# Redesigning a minibinder against a Paraburkholderia Imm33 protein

The target is an immunity protein Imm33 domain-containing protein from Paraburkholderia.

Target sequence: MSRENHPDDAMRTVCARFGATFAGCDMSLKVGISRNVGEGVRPIHGIRLEPEGDTCGWYIWAGEFRDDLDFFVPLHAAHLHQWAPLVVPYLGLARGWRFLITETYEDVWLDPQPPF

Starting binder: MKEFLKKLLEELRKKFHGPAVKVRKISDSISEEELLRIILSKINAYNSPIRILIKIARDKFASGKFKDVDQ

Structure prediction before any mutation:
Amino acid sequence: MSRENHPDDAMRTVCARFGATFAGCDMSLKVGISRNVGEGVRPIHGIRLEPEGDTCGWYIWAGEFRDDLDFFVPLHAAHLHQWAPLVVPYLGLARGWRFLITETYEDVWLDPQPPF
Amino acid sequence: MKEFLKKLLEELRKKFHGPAVKVRKISDSISEEELLRIILSKINAYNSPIRILIKIARDKFASGKFKDVDQ
């Protein structure tokens, strides 16, 4: 019963749980990410915008958002398995969706102000 | 104190998320400290110019000025 798309199974489960259309995520593309996500800082936020260039549209940060112009740096989405495997099931959400998660807290919603 | 923090978090969700999705999960093991961090993080994110910084990041990614962190 093994499937090649294990991340897709988890992503579909999350989308179904929140009544969201499954968009999927090409894990070979990049996300914008704050460095402290890889350091275990919590909570982790994400927002998905329209994909552009070599990004899948996700912007992910941890803890407090800072107005540092270098706050987001690019990371291949596939490397989130190492950086923060907790976020991977949420990557299938469509543009406009957001999450805020920890190991003990889960909040997923459609942004009332659409991205760009 | 924990019950107060959960109540405050729900009020913030109504304010920040609007009427859309109401499903969320809070583990019974969540601590007051973690609830406070989540609340402060939501307030911080709501008050922050996240869309502007994302636009700046997109421009910098396209220009080649940012190095991939996985190098």

All structures and binding outcomes here come from computed predictions, not measurements.

## Round 1: H17W and I30Y

Q: What do the binder changes H17W and I30Y do to binding?

A: They weaken predicted binding, so the starting design remains the current lead. The binder's loop residues His17 and Ile30 rest against target Trp109 and Thr104, respectively. With larger aromatics there, no reliable complex emerges, leaving the cause unclear.

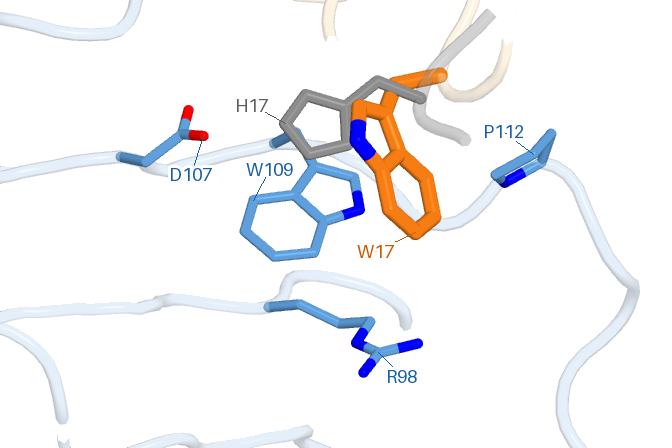
H17W near target Asp107 and Trp109, with the old side chain gray, the new one orange and target residues blue. In every panel, a dashed line is a polar contact in that particular model; some don't hold up in repeat predictions, and the text doesn't count them.

## Round 2: K42I and P49L

Q: What is the predicted consequence of K42I with P49L?

A: Decline, and a steep one. In the current lead, Lys42 in helix 2 lies against target Leu100 and forms a salt bridge with target Asp107, while the binder's Pro49 grazes target Phe65. The variant cannot be placed confidently, so neither change can be singled out.

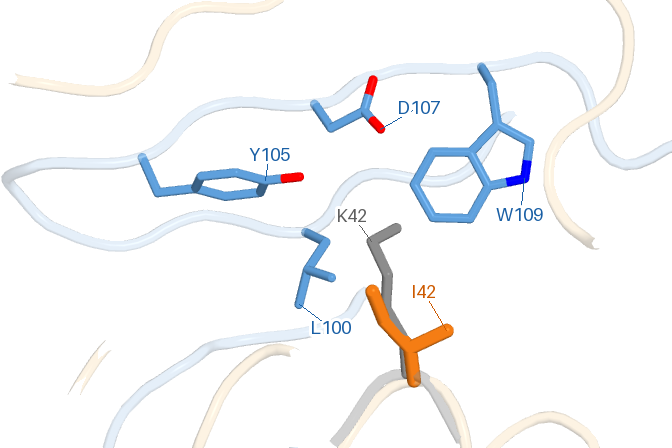
K42I beside target Leu100, Tyr105 and Asp107.

## Round 3: R13Q and R51H

Q: Does the R13Q, R51H variant bind more tightly or more loosely than the current lead?

A: Neither; it is predicted to bind about as well, and is not kept. In binder helix 1, Gln13 replaces arginine's salt bridge to target Asp107 with a hydrogen bond. In helix 3, His51 trades a salt bridge to target Asp111 for contact with target Pro115. Neither charge pair appears essential.

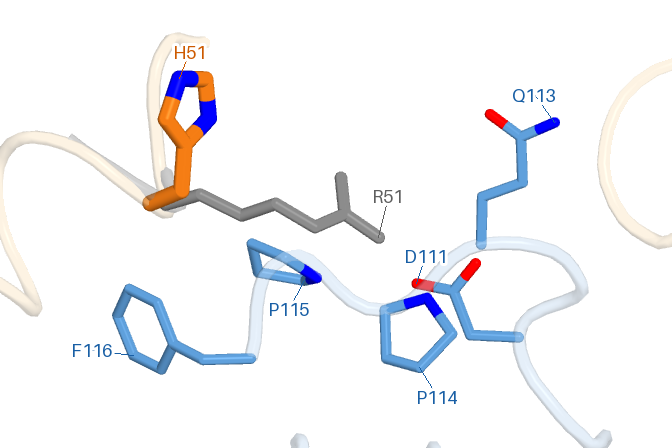
R51H near target Asp111 and Pro115.

## Round 4: K25Y and N44Y

Q: How do K25Y and N44Y affect binding?

A: They weaken it in the model. The binder's Lys25 and Asn44 hydrogen-bond to the backbones of target Glu106 and Phe65, respectively. The tyrosines lose these bonds and simply lean on target Tyr105 and Glu64. Their bulk may disturb a close polar fit.

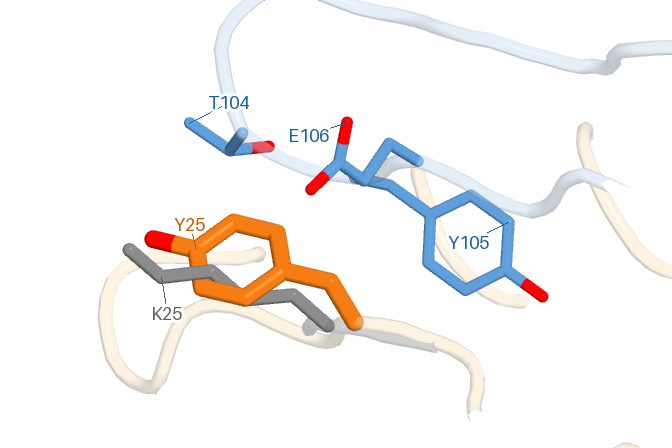
K25Y alongside target Thr104, Tyr105 and Glu106.

## Round 5: I38M

Q: Which word sums up the computed effect of I38M?

A: Decline. Ile38 in binder helix 2 sits against target Leu100 and Tyr105. Methionine keeps Tyr105 but exchanges Leu100 for target Pro43 and Thr102, and the binder's Ser41 loses hydrogen bonds to target His45 and Gly63. A stiffer, branched side chain probably seats this helix better.

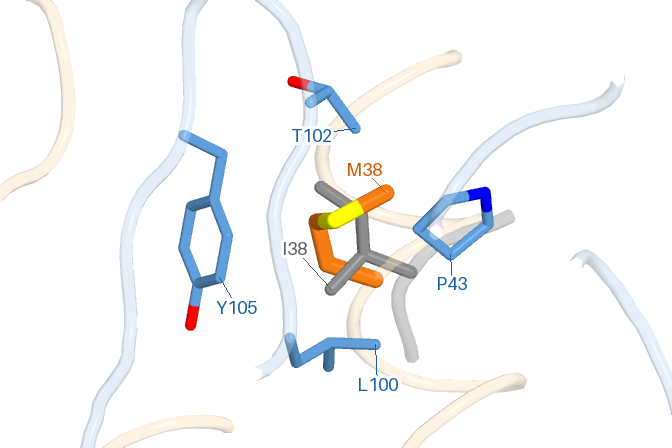
I38M among target Pro43, Leu100, Thr102 and Tyr105.

## Round 6: R13K

Q: Is binding tighter or looser with R13K?

A: Looser, according to the prediction. The binder's Lys13 hardly reaches target Asp107, which arginine holds in a salt bridge. Since glutamine hydrogen-bonds there and is tolerated in round 3, engaging Asp107 seems to matter more than carrying a positive charge.

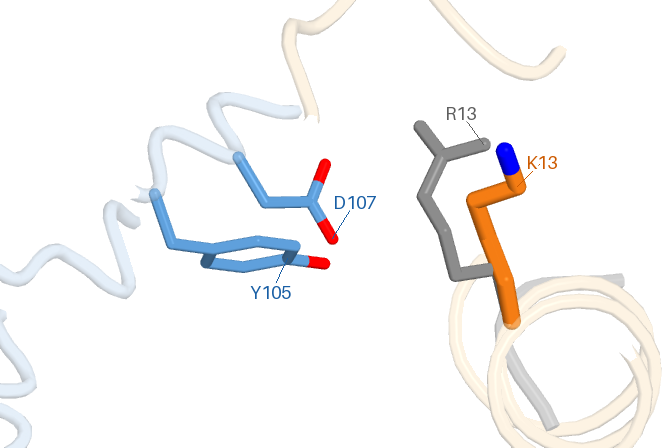
R13K near target Tyr105 and Asp107.

## Round 7: K42V, K55R and V69I

Q: What do K42V, K55R and V69I do to binding?

A: They strengthen predicted binding, and this variant becomes the current lead. In the binder's tail, Ile69 retains valine's contacts with target Val73, Leu75 and Trp83 and also reaches target Arg35. Arg55 in helix 3 settles against target Phe116, which lysine only brushes. The binder's Val42 gives up the salt bridge to target Asp107, so that pairing looks dispensable. Added packing may explain the gain, but no change is tested alone.

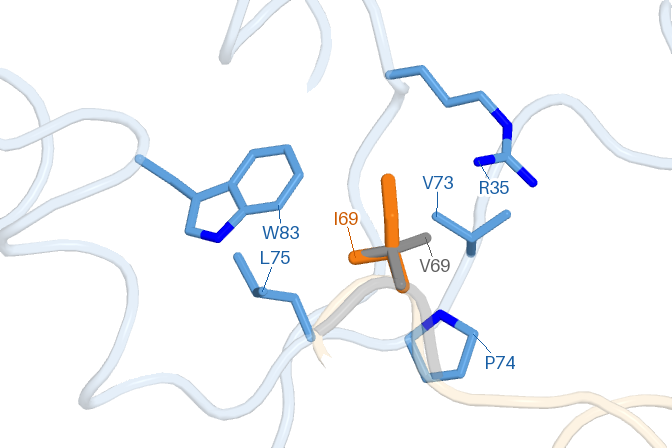
V69I against target Arg35, Val73, Leu75 and Trp83.

## Round 8: E34A and F61R

Q: What effect is expected from E34A with F61R?

A: None, and the current lead stays. The binder's Ala34 drops hydrogen bonds to target Thr102 and Thr104. In helix 3, Arg61 loses phenylalanine's packing on target Gly32, Phe72 and Val73 and approaches the like-charged target Lys30, but pairs with target Asp54. That salt bridge may offset the losses.

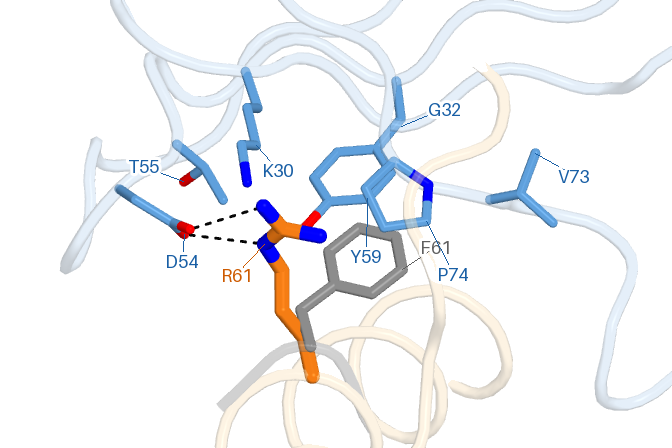
F61R near target Lys30, Asp54, Val73 and Pro74.

## Round 9: I50E, I69Y and Q71N

Q: Do I50E, I69Y and Q71N tighten or loosen binding?

A: They loosen it in the model. The binder's Glu50 gains a salt bridge to target Arg98 but puts a charge against target Trp61 and Phe65, a likely cost. Its Tyr69 loses isoleucine's hydrophobic contacts with target Leu75 and Trp83, another plausible penalty. At the binder's tip, Asn71, like glutamine, only skims target His76.

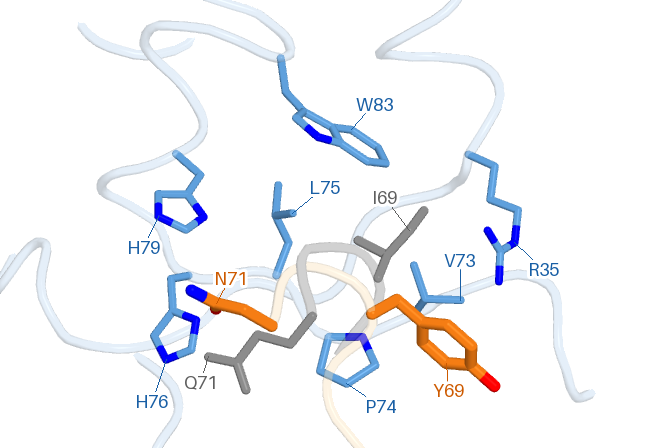
I69Y and Q71N near target Val73, Leu75, His76 and Trp83.

## Round 10: K60Y

Q: What does K60Y do to binding?

A: It strengthens computed binding and is carried forward. Lys60 in binder helix 3 forms a salt bridge with target Asp70 and a hydrogen bond to the backbone of target Leu69. Tyrosine loses both and touches Leu69 only lightly, so its own contacts do not explain the gain. The benefit may be indirect, as the binder's Leu53 and Ile56 now meet target Phe71 and Leu69, respectively.

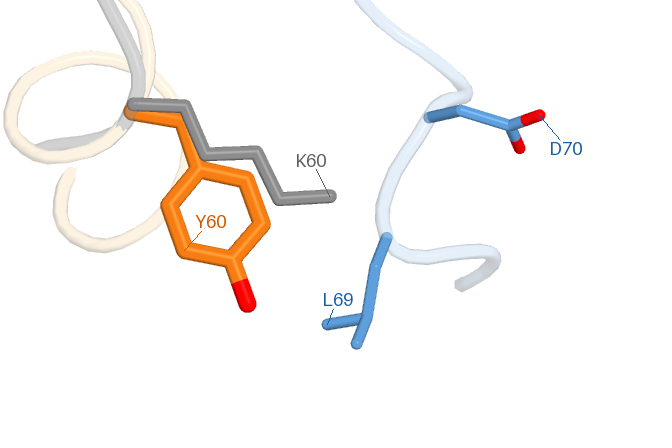
K60Y beside target Leu69 and Asp70.

## Round 11: E34Q and F66I

Q: What verdict describes the predicted result of E34Q with F66I?

A: Improvement, and both changes join the current lead. In binder helix 2, Gln34 keeps the hydrogen bond to target Thr104 but lets go of target Thr102. In the tail, Ile66 stays against target Asp70 and trades phenylalanine's contact with target Leu69 for Val73. The smaller hydrophobic side chain may fit better there.

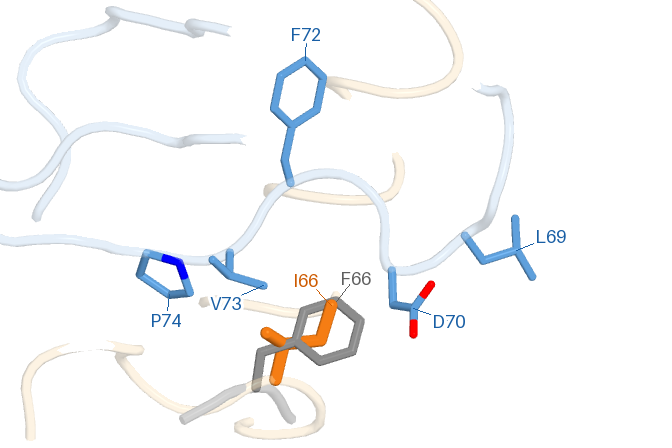
F66I near target Leu69, Asp70 and Val73.

## Round 12: N44A

Q: Does the N44A variant bind more tightly or more loosely?

A: Far more loosely, the model predicts. Asn44 in binder helix 2 nestles against target Glu64 and Phe65 and hydrogen-bonds to the Phe65 backbone. Alanine makes no lasting contact, and the binder's Leu53 loses touch with target Leu69 and Phe72. The asparagine appears to anchor the binder on this target loop.

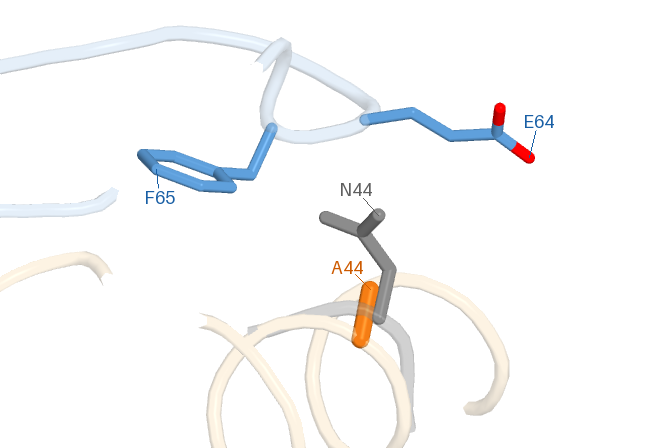
N44A beside target Glu64 and Phe65.

## Round 13: N44A and A45E

Q: What happens to binding when N44A is paired with A45E?

A: Predicted binding falls far below the current lead's. The binder's Glu45 forms a salt bridge with target Arg98, which alanine scarcely touches, but its Ala44 again lacks the hydrogen bond to target Phe65. The new charge pair seems unable to replace that anchor.

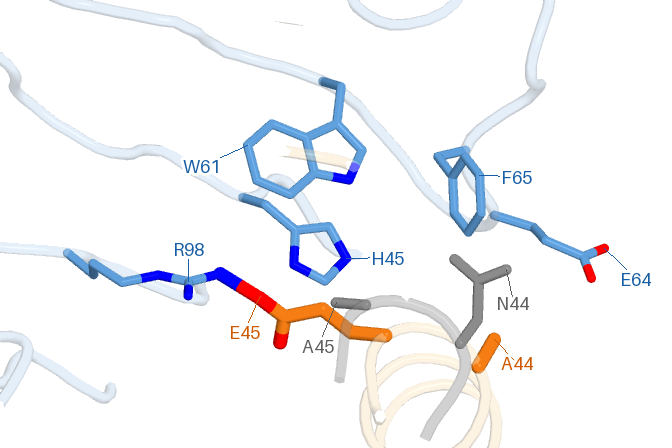
A45E and N44A near target Glu64, Phe65 and Arg98.

## Round 14: Q34E

Q: What is the modelled effect of Q34E?

A: None, so the binder keeps Gln34. Glutamate regains the hydrogen bond to target Thr102 while still holding Thr104, to no notable benefit. This reversal suggests that F66I supplies the gain in round 11.

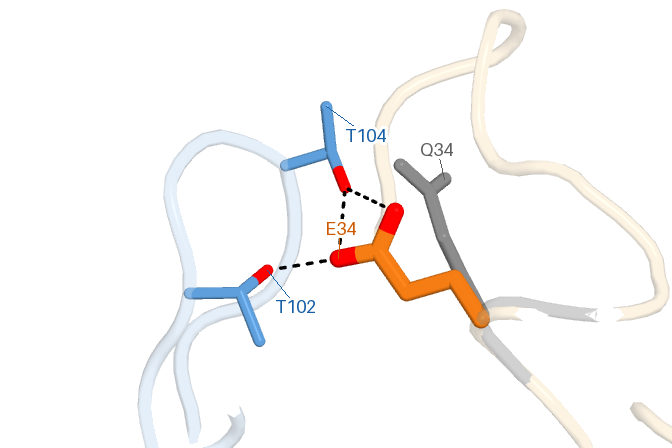
Q34E beside target Thr102 and Thr104.

## Round 15: I26V

Q: Does I26V make binding tighter or looser?

A: Neither; expected binding is about the same, and Ile26 stays. Both side chains at this binder loop position rest on target Tyr105, so isoleucine's extra carbon apparently adds little.

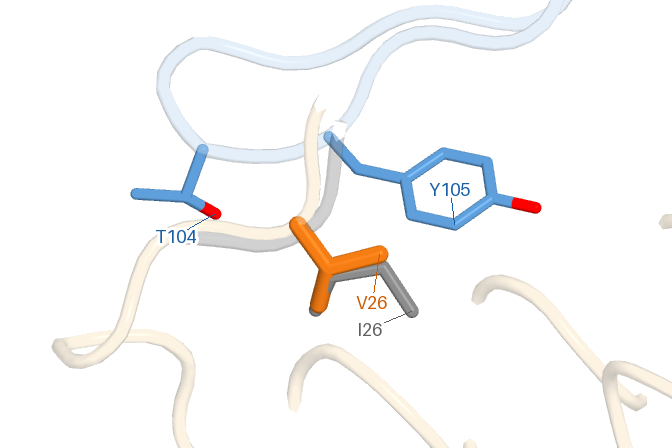
I26V near target Thr104 and Tyr105.

## Round 16: V21A and S48G

Q: What do V21A and S48G do to binding?

A: They weaken it greatly in the prediction. The binder's Ala21 loses valine's faint contact with target Phe18 and Gly19, and its Gly48 retains little of serine's packing on target Phe65. These small losses hardly explain the drop, though glycine might loosen the loop leading into helix 3.

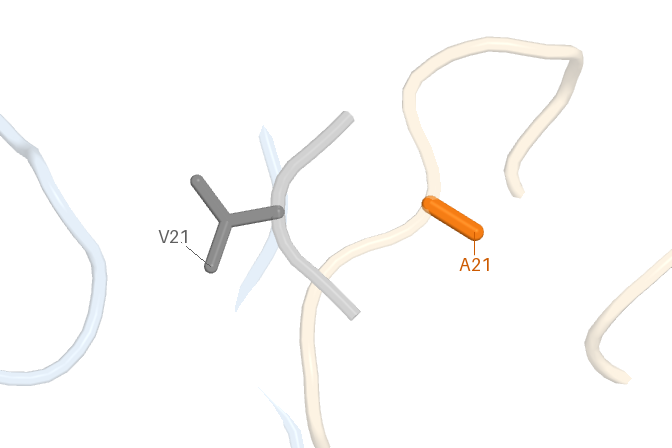
V21A, with the old binder laid onto the new pose and no target residue close enough to draw.

## Round 17: K25P

Q: Which word captures the predicted effect of K25P?

A: None, and it is not adopted. Proline has no backbone NH to donate, and the backbone hydrogen bonds from the binder's Lys25 and Ser27 to target Glu106 and Thr104 disappear. Lysine's unfavorable closeness to target Arg17 goes too, but the binder's Arg24 moves near it instead. The contacts leave the steady outcome unexplained.

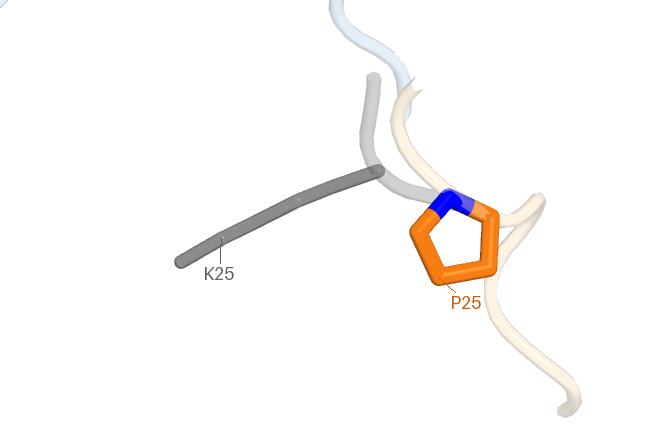
K25P, with the old binder overlaid on the new pose and no target residue near enough to show.

## Round 18: R58G and I69T

Q: With R58G and I69T, is binding tighter or looser than in the current lead?

A: Much looser, by prediction. Arg58 in binder helix 3 forms a salt bridge with target Glu52 and hydrogen bonds to target Tyr59 and the Glu50 backbone. Glycine loses these and may destabilize the helix. The binder's Thr69 keeps most of isoleucine's contacts but brings a polar group to a hydrophobic patch. R58G is the likelier cause, though it is not tested alone.

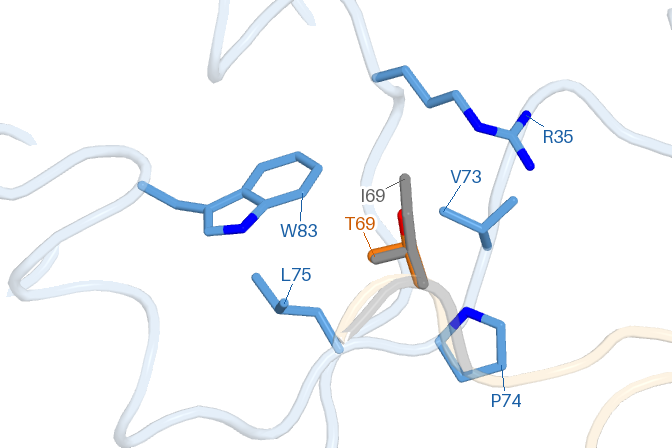
I69T near target Val73, Leu75 and Trp83.

## What this target wants

The best design comes from round 11. It carries E34Q, K42V, K55R, K60Y, F66I and V69I, and is predicted to bind far better than the start.

Final binder: MKEFLKKLLEELRKKFHGPAVKVRKISDSISEEQLLRIILSVINAYNSPIRILIRIARDYFASGKIKDIDQ

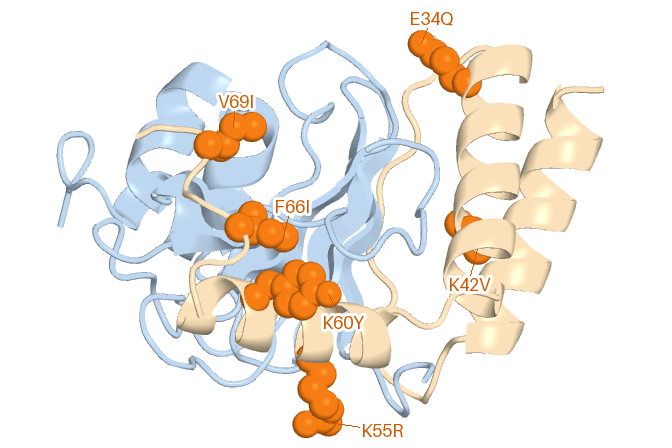
The final complex, with the target pale blue, the binder pale orange and side chains that differ from the start as orange spheres.

The predictions favor precise polar anchors on the binder: Asn44 for the backbone of target Phe65, probably Arg58 for target Glu52 and Tyr59, and a residue at 13 that engages target Asp107.

Around these, they favor well-fitted hydrophobic side chains. Binder Ile38 meets target Tyr105, binder Ile50 meets target Trp61 and Phe65, and binder Ile66 and Ile69 cover the patch around target Val73. Tyrosine is preferred to lysine at binder position 60, while positions 26 and 34 tolerate similar residues.

They disfavor Lys13, Met38 and Ala44 in the binder and, less certainly, glycine at 48 or 58 and tyrosine at 44 or 69. Salt bridges alone are a poor guide: some are lost as predicted binding improves, and new ones to target Arg98 rescue neither variant that makes them.